The target is a methylated-DNA-[protein]-cysteine S-methyltransferase DNA binding domain-containing protein from Bacteroidota.

Target sequence, possibly a single domain: MSKKKTWREKLNEFKEKTHVITPEWEEKLGKGKILIPKALDIERLINNTEKGELLTNDIIREILAKEKKVKVTAAIPTGIYLKIIALAAEEERPIQKDNITPYWRVLKPDGSINIKYPGGAEIQMALLESEGHSIEHGQGKRPPKIISFENKLKTNF

Starting nanobody, numbered sequentially along the chain: EVKLVESGGGLVQPGGSLRLSCAASGFTSSNFFFAWYRQTPGKQRDLVADILGSTLTLYGDSVKGRFTISRDNTKNTVYLQMNSLKPEDTAVYYCTAYNLWALDDDREPTSWGQGTQVTVSS

A model of the two together, with the target as the first chain:
């Protein structure tokens, strides 16, 4: 069996790229460029949070669009890279202990937890509760959500 | 409208290889991301491999090192080379496309193919 690259090694391979928004999409997105972000730039934003602070996918995308002076940051690559950042952080936990990227602080735009992270909802909920957040367990198939998450969002970088 | 047609599935012995193809047509933009998913009866579709842009590939843990996704833009075709096949790889394989312009990363893929059956059995 060949030696696997670590998730950290894969993160370092992702380079940023921009595309000019095509005319058929300008009505929906506006004129300008779309950014496929560098995964390490996403990780940097997460690492700039403190205990008790939260982010969402949308906030990360908005900050990077402003930093790179583009119209919009691509949603699908951002979501994929967030999962990979979480995988890399958990791979590193045996060595780095508590000094891993705090990926659990990144919620979906509506404040719900991201069930696609390693270990699923239970691990993310435990990490968030340990940082003082309260969780509303939805009824049925709705994912859990952080109570009053809007008050905890970090928007200044 | 993007249309995706998978081919190359079939019956193969454990340890064998297959190459799946996904012919894409109806392209109005080169800014689609492609992926292969697979589904076994009674389970949700699982990501097998992504190709992001022209150069970056991602794989599910169960197929890493055995499967290779690639893309030929001149033929508008996405490939999945599957080596060292195991019985647990038995599934219907779907080619999918994601639109770069999507506003939400939780959206279903913009387009799905019809699927191609891969059966790994001795």
């Amino acid at each position: 069996m060949s030696k696997k690259k670590t998730w950290r090694e894969k993160l370092n391979e992702f380079k940023e790229k921009t595309h000019v928004i095509t005319p058929e999409w300008e009505e929906k997105l506006g004129k300008g460029k779309i950014l496929i972000p560098k995964a390490l730039d996403i990780e940097r934003l997460i690492n700039n949070t403190e205990k008790g602070e939260l982010l969402t996918n949308d906030i990360i995308r908005e900050i990077l669009a402003k930093e790179k002076k583009v119209k919009v940051t691509a949603a699908i690559p951002t979501g994929i890279y967030l999962k990979i950042i979480a995988l890399a952080a958990e791979e590193e936990r045996p060595i780095q202990k508590d000094n891993i990227t705090p990926y659990w602080r990144v919620l979906k735009p509506d404040g719900s937890i991201n069930i696609k992270y390693p270990g699923g909802a239970e691990i993310q909920m435990a990490l968030l509760e340990s940082e003082g957040h309260s969780i509303e367990h939805g009824q049925g198939k709705r994912p859990p959500k952080i109570i009053s998450f809007e008050n905890k969002l970090k928007t200044n970088f | 409208e993007v249309k995706l047609v998978e081919s190359g599935g079939g019956l193969v012995q454990p340890g064998g290889s297959l190459r799946l193809s996904c012919a894409a047509s109806g392209f109005t933009s080169s800014n689609f991301f492609f992926a292969w998913y697979r589904q076994t009866p009674g389970k949700q579709r699982d990501l097998v491999a992504d190709i992001l842009g022209s150069t970056l590939t991602l794989y599910g843990d169960s197929v890493k090192g055995r499967f290779t996704i690639s893309r030929d833009n001149t033929k508008n075709t996405v490939y999945l080379q599957m080596n060292s096949l195991k019985p647990e790889d038995t599934a219907v394989y779907y080619c999918t496309a994601y639109n770069l312009w999507a506003l939400d990363d939780d959206r279903e893929p913009t387009s799905w193919g019809q699927g191609t059956q891969v059966t790994v059995s001795s």

All structures and outcomes described here are computational predictions, not measurements.

Round 1 introduced L58Y in the nanobody's CDR2. The starting design had no reliable pose, so the leucine's partners were unknown. The mutation was disfavored by the calculation. Tyrosine is larger and more polar than leucine, but the variant's placement was also uncertain, and no contact explained the result.

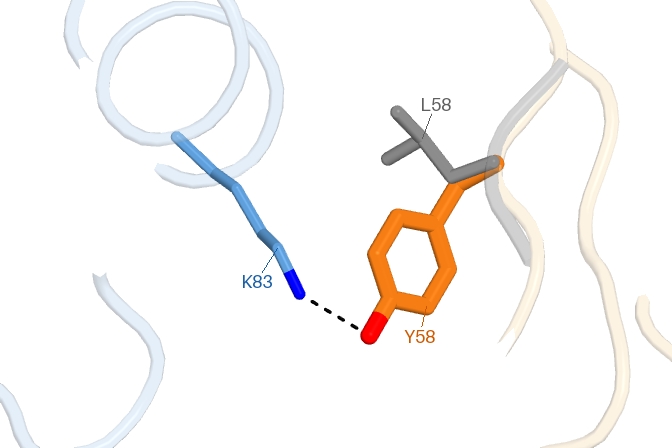
L58Y near target K83, with the old binder laid onto the new pose, the old side chain gray, the new one orange and the target residue blue. Here and below, any dashes link polar atoms that lie close in one sampled model; the text follows the consensus of the predictions, so the two can differ.

Round 2 returned to the start with N31L/Y98V, changing a CDR1 amide and a CDR3 aromatic residue, neither with established contacts. Predicted affinity fell. No dependable pose emerged, and the cost of losing the ring could not be separated from that of adding the leucine.

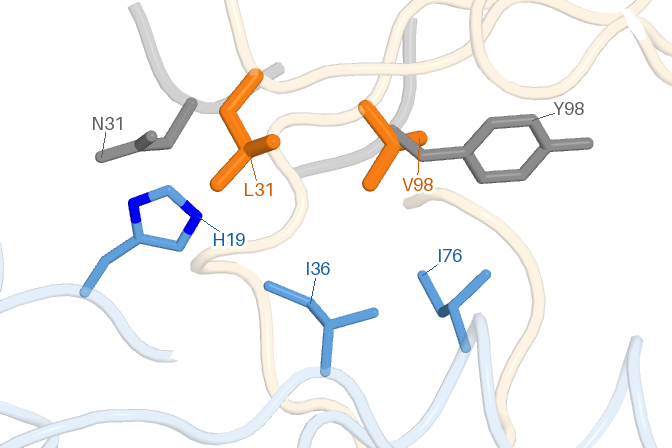
N31L/Y98V with target H19, I36 and I76.

Round 3 tried Y98W/D104M, enlarging that ring and removing a negative charge from the still unplaced CDR3. The pair underperformed the start in silico. The added hydrophobic surface did not settle the pose, and either mutation could have been responsible.

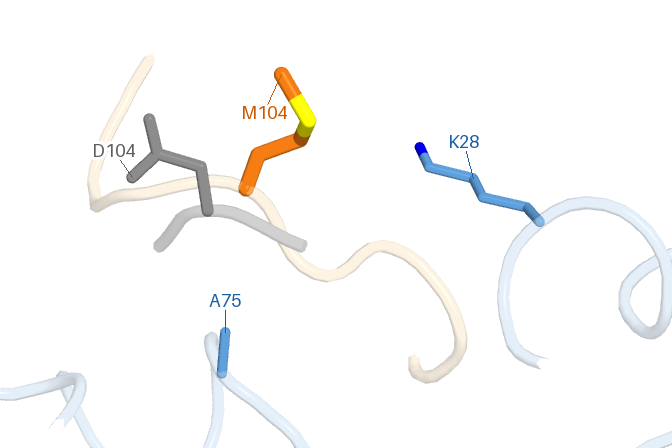
D104M with target K28 and A75.

In round 4, D105L replaced another CDR3 aspartate, its partners unknown, with a nonpolar residue of similar shape. This was predicted to be deleterious. The contacts remained unresolved, though the result suggested that charge or hydrogen bonding was useful here.

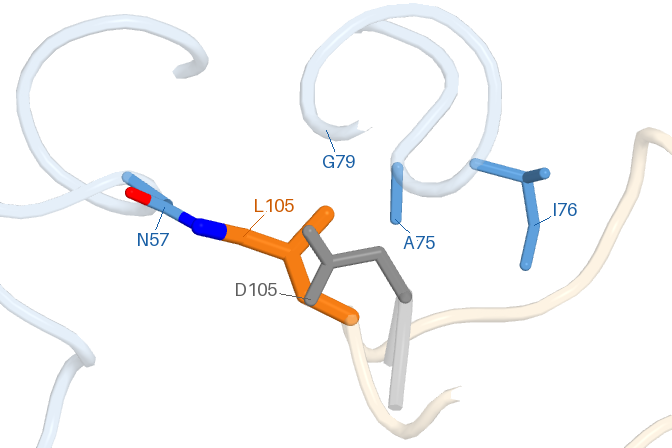
D105L with target N57, A75, I76 and G79.

Round 5 altered two leucines with no assigned contacts through L58D/L103V, putting a charge in CDR2 and shortening a CDR3 side chain. The calculation favored the starting design. Both mutations removed nonpolar surface, a possible cost that the uncertain pose could not confirm.

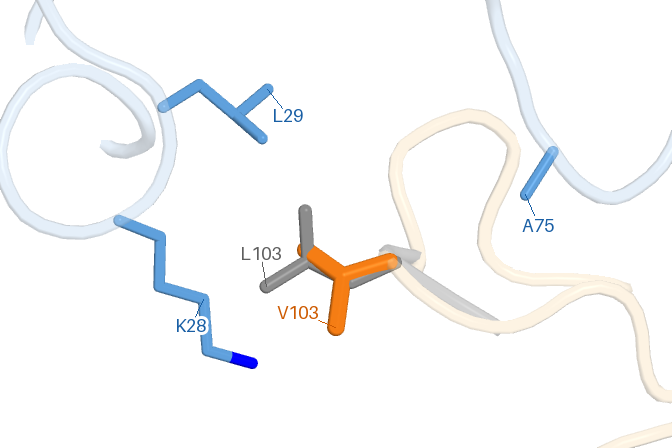
L103V with target K28, L29 and A75.

Round 6 tested W101V, exchanging a CDR3 tryptophan of undetermined contacts for a small branched residue. Predicted affinity dropped. The complex stayed poorly defined, but hydrophobic character alone seemed insufficient to replace the broad ring.

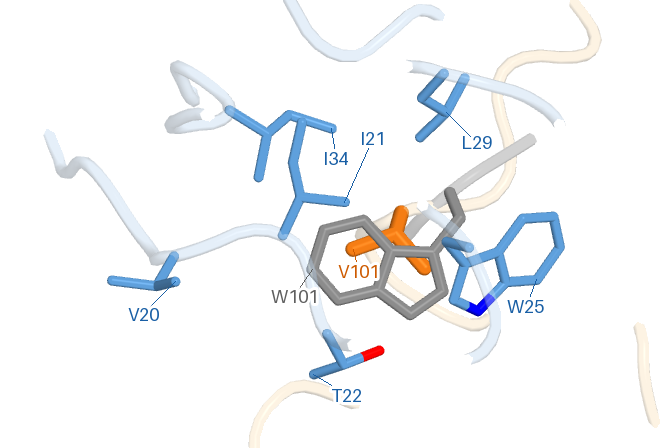
W101V with target V20, I21, T22, W25, L29 and I34.

Round 7 combined N99I/D105L, making two polar CDR3 residues aliphatic while their partners were still unknown. The combination was disfavored in silico. It gave no trustworthy pose, and since D105L had already underperformed alone, it revealed little about the isoleucine.

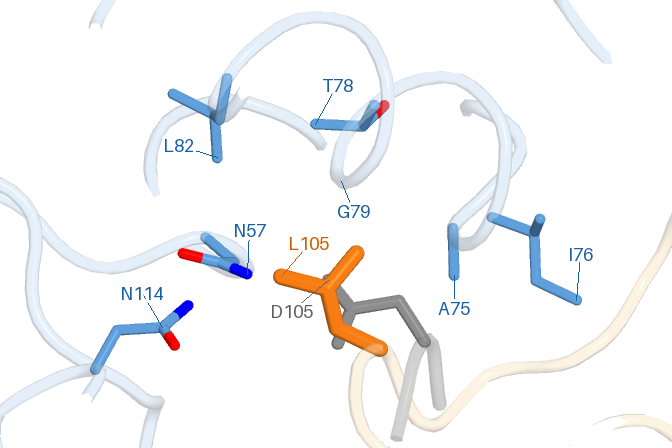
D105L with target N57, A75, I76, T78, G79, L82 and N114.

In round 8, W101N/D106E replaced the tryptophan with a small amide and lengthened an acidic side chain in the same unplaced loop. The pair was predicted to be deleterious. Contacts again offered no explanation. Loss of the ring would fit round 6, although the glutamate may have contributed.

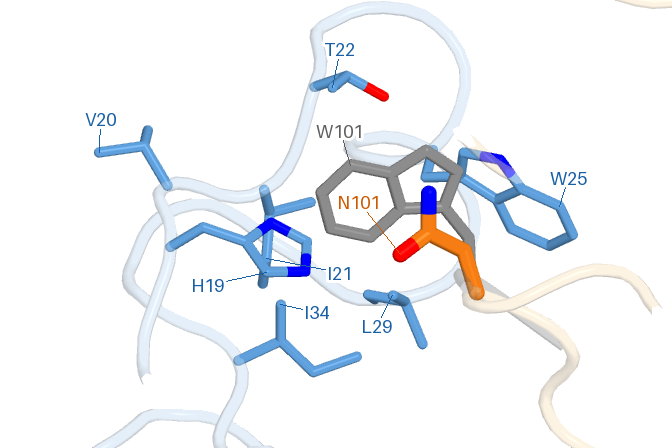
W101N with target H19, V20, I21, T22, W25, L29 and I34.

Round 9 applied L100Y/D105M, bringing a ring and a flexible nonpolar chain to two CDR3 positions without known partners. Predicted affinity declined. The variant could not be placed reliably, leaving added bulk and the missing carboxylate as competing explanations.

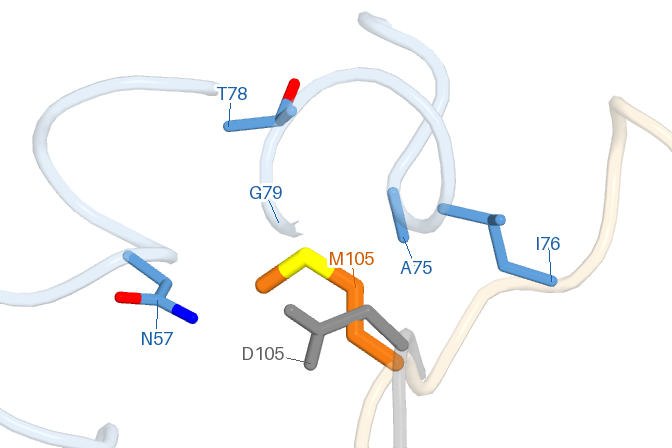
D105M with target N57, A75, I76, T78 and G79.

Round 10 used Y98F/D105F to remove a hydroxyl and trade a carboxylate for a ring, with neither original group's contacts defined. This underperformed the start in silico. The pose stayed uncertain, but every variant with a hydrophobic residue at binder position 105 had now been disfavored.

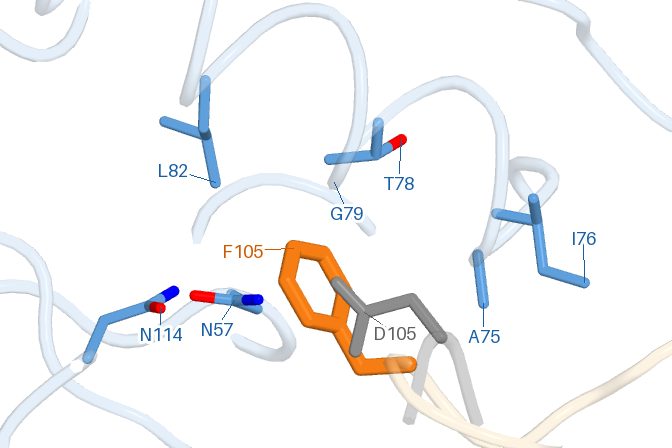
D105F with target N57, A75, I76, T78, G79, L82 and N114.

Round 11 made N99S on the starting design, shortening a CDR3 residue of unknown contacts while keeping it polar. Predicted affinity rose, and this became the best design so far. A credible pose appeared, in which binder S99 only grazed target W25 and I76. Such light contact hardly explained the gain. A small polar residue may have let the loop present its neighboring side chains better.

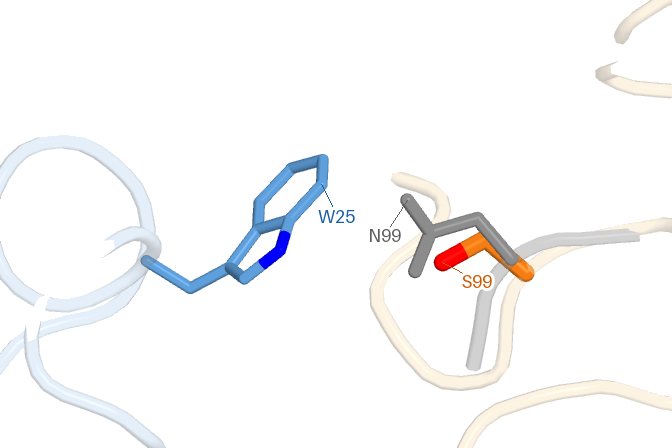
N99S with target W25.

Round 12 added S29F/W101F to the N99S design. Binder S29 in CDR1 had no persistent target contact, whereas W101 lay against target I21, T22, W25, L29 and I34. The calculation favored the pair, and both mutations were carried forward. Binder F101 kept the same partners, F29 made no lasting contact, and F33 gained packing against target I76. Together with the valine and asparagine results, this suggested that the largely hydrophobic patch suited an aromatic residue at binder position 101, with a single ring being enough. Neither mutation was tested alone, so the credit could not be assigned.

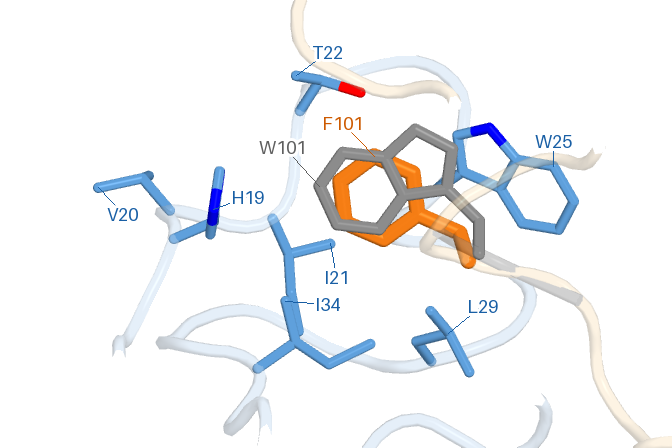
W101F with target H19, V20, I21, T22, W25, L29 and I34.

Round 13 examined L100I/D104S in CDR3. Binder L100 rested on target strand residues H19, I34 and I36, while D104 brushed target A75 and I76. The pair was predicted to be roughly neutral and was not retained. Binder I100 kept only target H19, S104 preserved the light contacts, and binder D105 lost its salt bridge to target K108. Isoleucine branches closer to the backbone, which may have limited its reach. The lost contacts did not explain why the outcome held level.

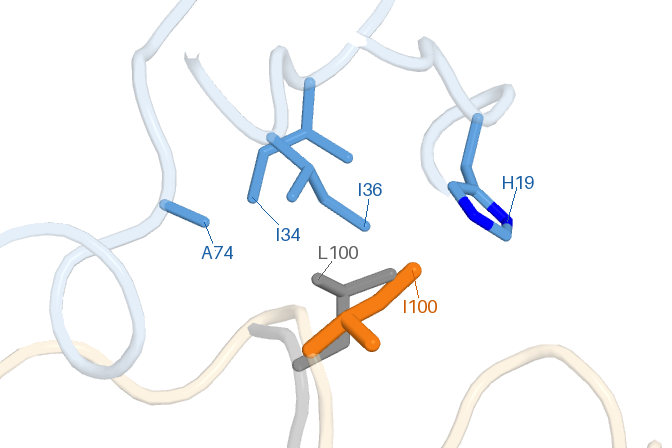
L100I with target H19, I34, I36 and A74.

Round 14 introduced D105L/R107L in CDR3. Binder D105 hydrogen-bonded to target N57, lay against G79 and formed the salt bridge with K108, while binder R107 leaned on target I76. Predicted affinity fell sharply, leaving the round 12 variant as the best design so far. Binder L105 now touched target N57, A75 and P109, binder L107 met target I76 and I80, and binder D106 gained a backbone hydrogen bond to target K116. However, binder F33 and A102 lost their packing with target I76, as did binder L56 with target Y81. Removing the aspartate's polar interactions may have shifted the wider interface, consistent with the earlier results at that position, though R107L could share the blame.

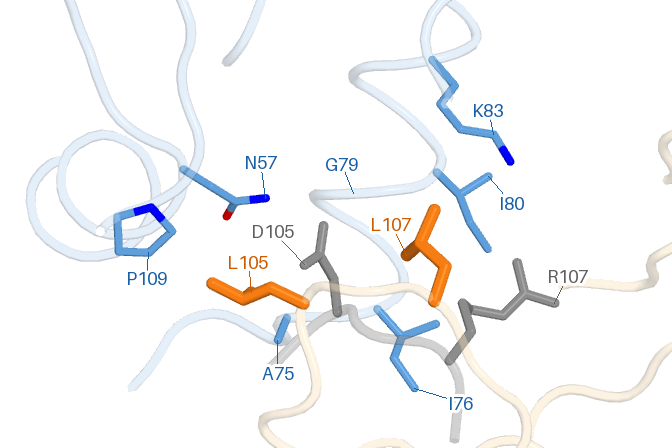
D105L/R107L with target N57, A75, I76, G79, I80, K83 and P109.

Round 15 brought T55D/T57Q into CDR2. Binder T55 had no consistent partner, and T57 made a backbone hydrogen bond to target K10. The variant outperformed the best design so far in silico and replaced it. Binder D55 formed a salt bridge with target K17 and Q57 retained the backbone bond, while binder D105 lost its bridge to target K108. The new charge pair was a plausible source of the gain, but it was not isolated from the glutamine.

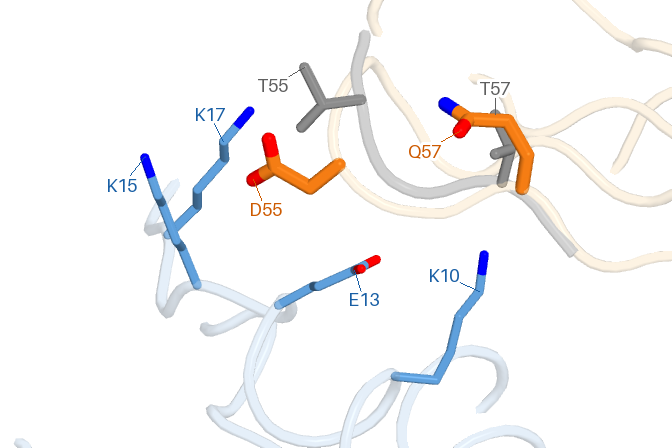
T55D/T57Q with target K10, E13, K15 and K17.

Round 16 tested N31L/G53D. Binder N31 in CDR1 lightly contacted target H19 and T22, and G53 in CDR2 had no stable contact. Predicted affinity was essentially unchanged, so neither mutation was kept. Binder L31 settled against target H19, and binder D53 formed a salt bridge with target K17. Meanwhile, binder F33 lost target I36, and binder D105 exchanged its contacts with target N57 and G79 for packing on I76. Gains and losses may have canceled, or another acid may have added little at a lysine already paired with binder D55.

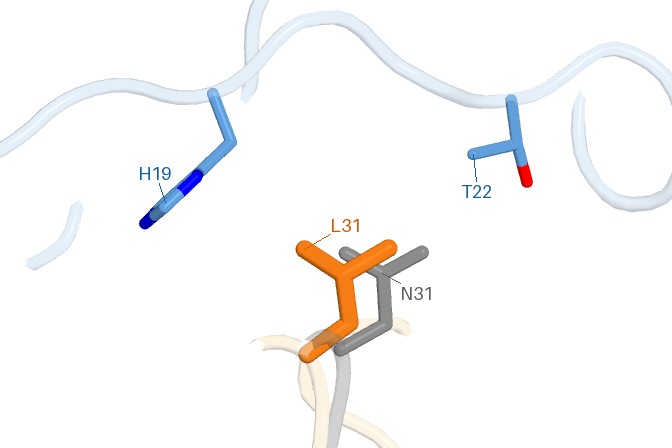
N31L with target H19 and T22.

The best design overall came from round 15 and carried S29F/T55D/T57Q/N99S/W101F. It far outperformed the start in silico, with a moderately confident predicted interface.

Final sequence: EVKLVESGGGLVQPGGSLRLSCAASGFTFSNFFFAWYRQTPGKQRDLVADILGSDLQLYGDSVKGRFTISRDNTKNTVYLQMNSLKPEDTAVYYCTAYSLFALDDDREPTSWGQGTQVTVSS

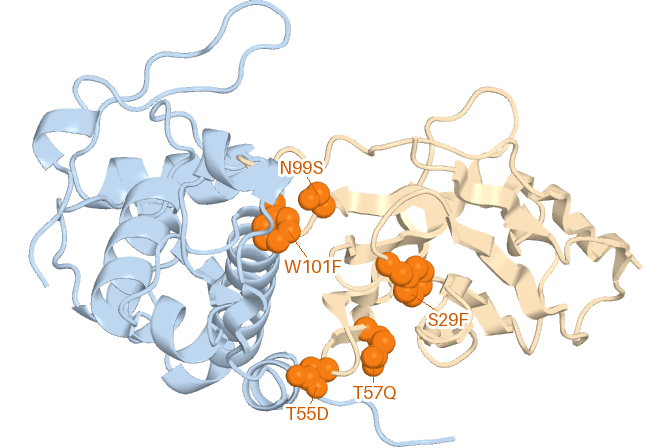
The whole final complex, with the target pale blue, the binder pale orange and side chains that differ from the start as orange spheres.

The predictions favored a largely hydrophobic interface supported by a few polar contacts. In CDR3, they preferred an aromatic residue at position 101 against target I21, T22, W25, L29 and I34, and a small polar serine at position 99, the only gain traced to a single mutation. Binder L100 covered target H19, I34 and I36, although isoleucine was tolerated alongside D104S, and binder L103 lay on target W25, K28 and L29. Binder F33, Y98, A102 and R107 gathered around target I76.

In CDR2, leucines supplied the modelled packing: binder L52 on target P77 and I80, binder L56 on target F14 and Y81, and binder L58 on target W7 and I84. The favored polar arrangement placed binder D55 opposite target K17 and binder D105 opposite target N57, with a backbone hydrogen bond between binder Q57 and target K10.

The calculations argued most consistently against hydrophobic replacements for binder D105, even where these added packing. They also disfavored losing the ring at binder position 101 and putting tyrosine at position 58. L58D and the changes to binder Y98, L103 and R107 appeared only in disfavored pairs, which made the case for avoiding each less certain.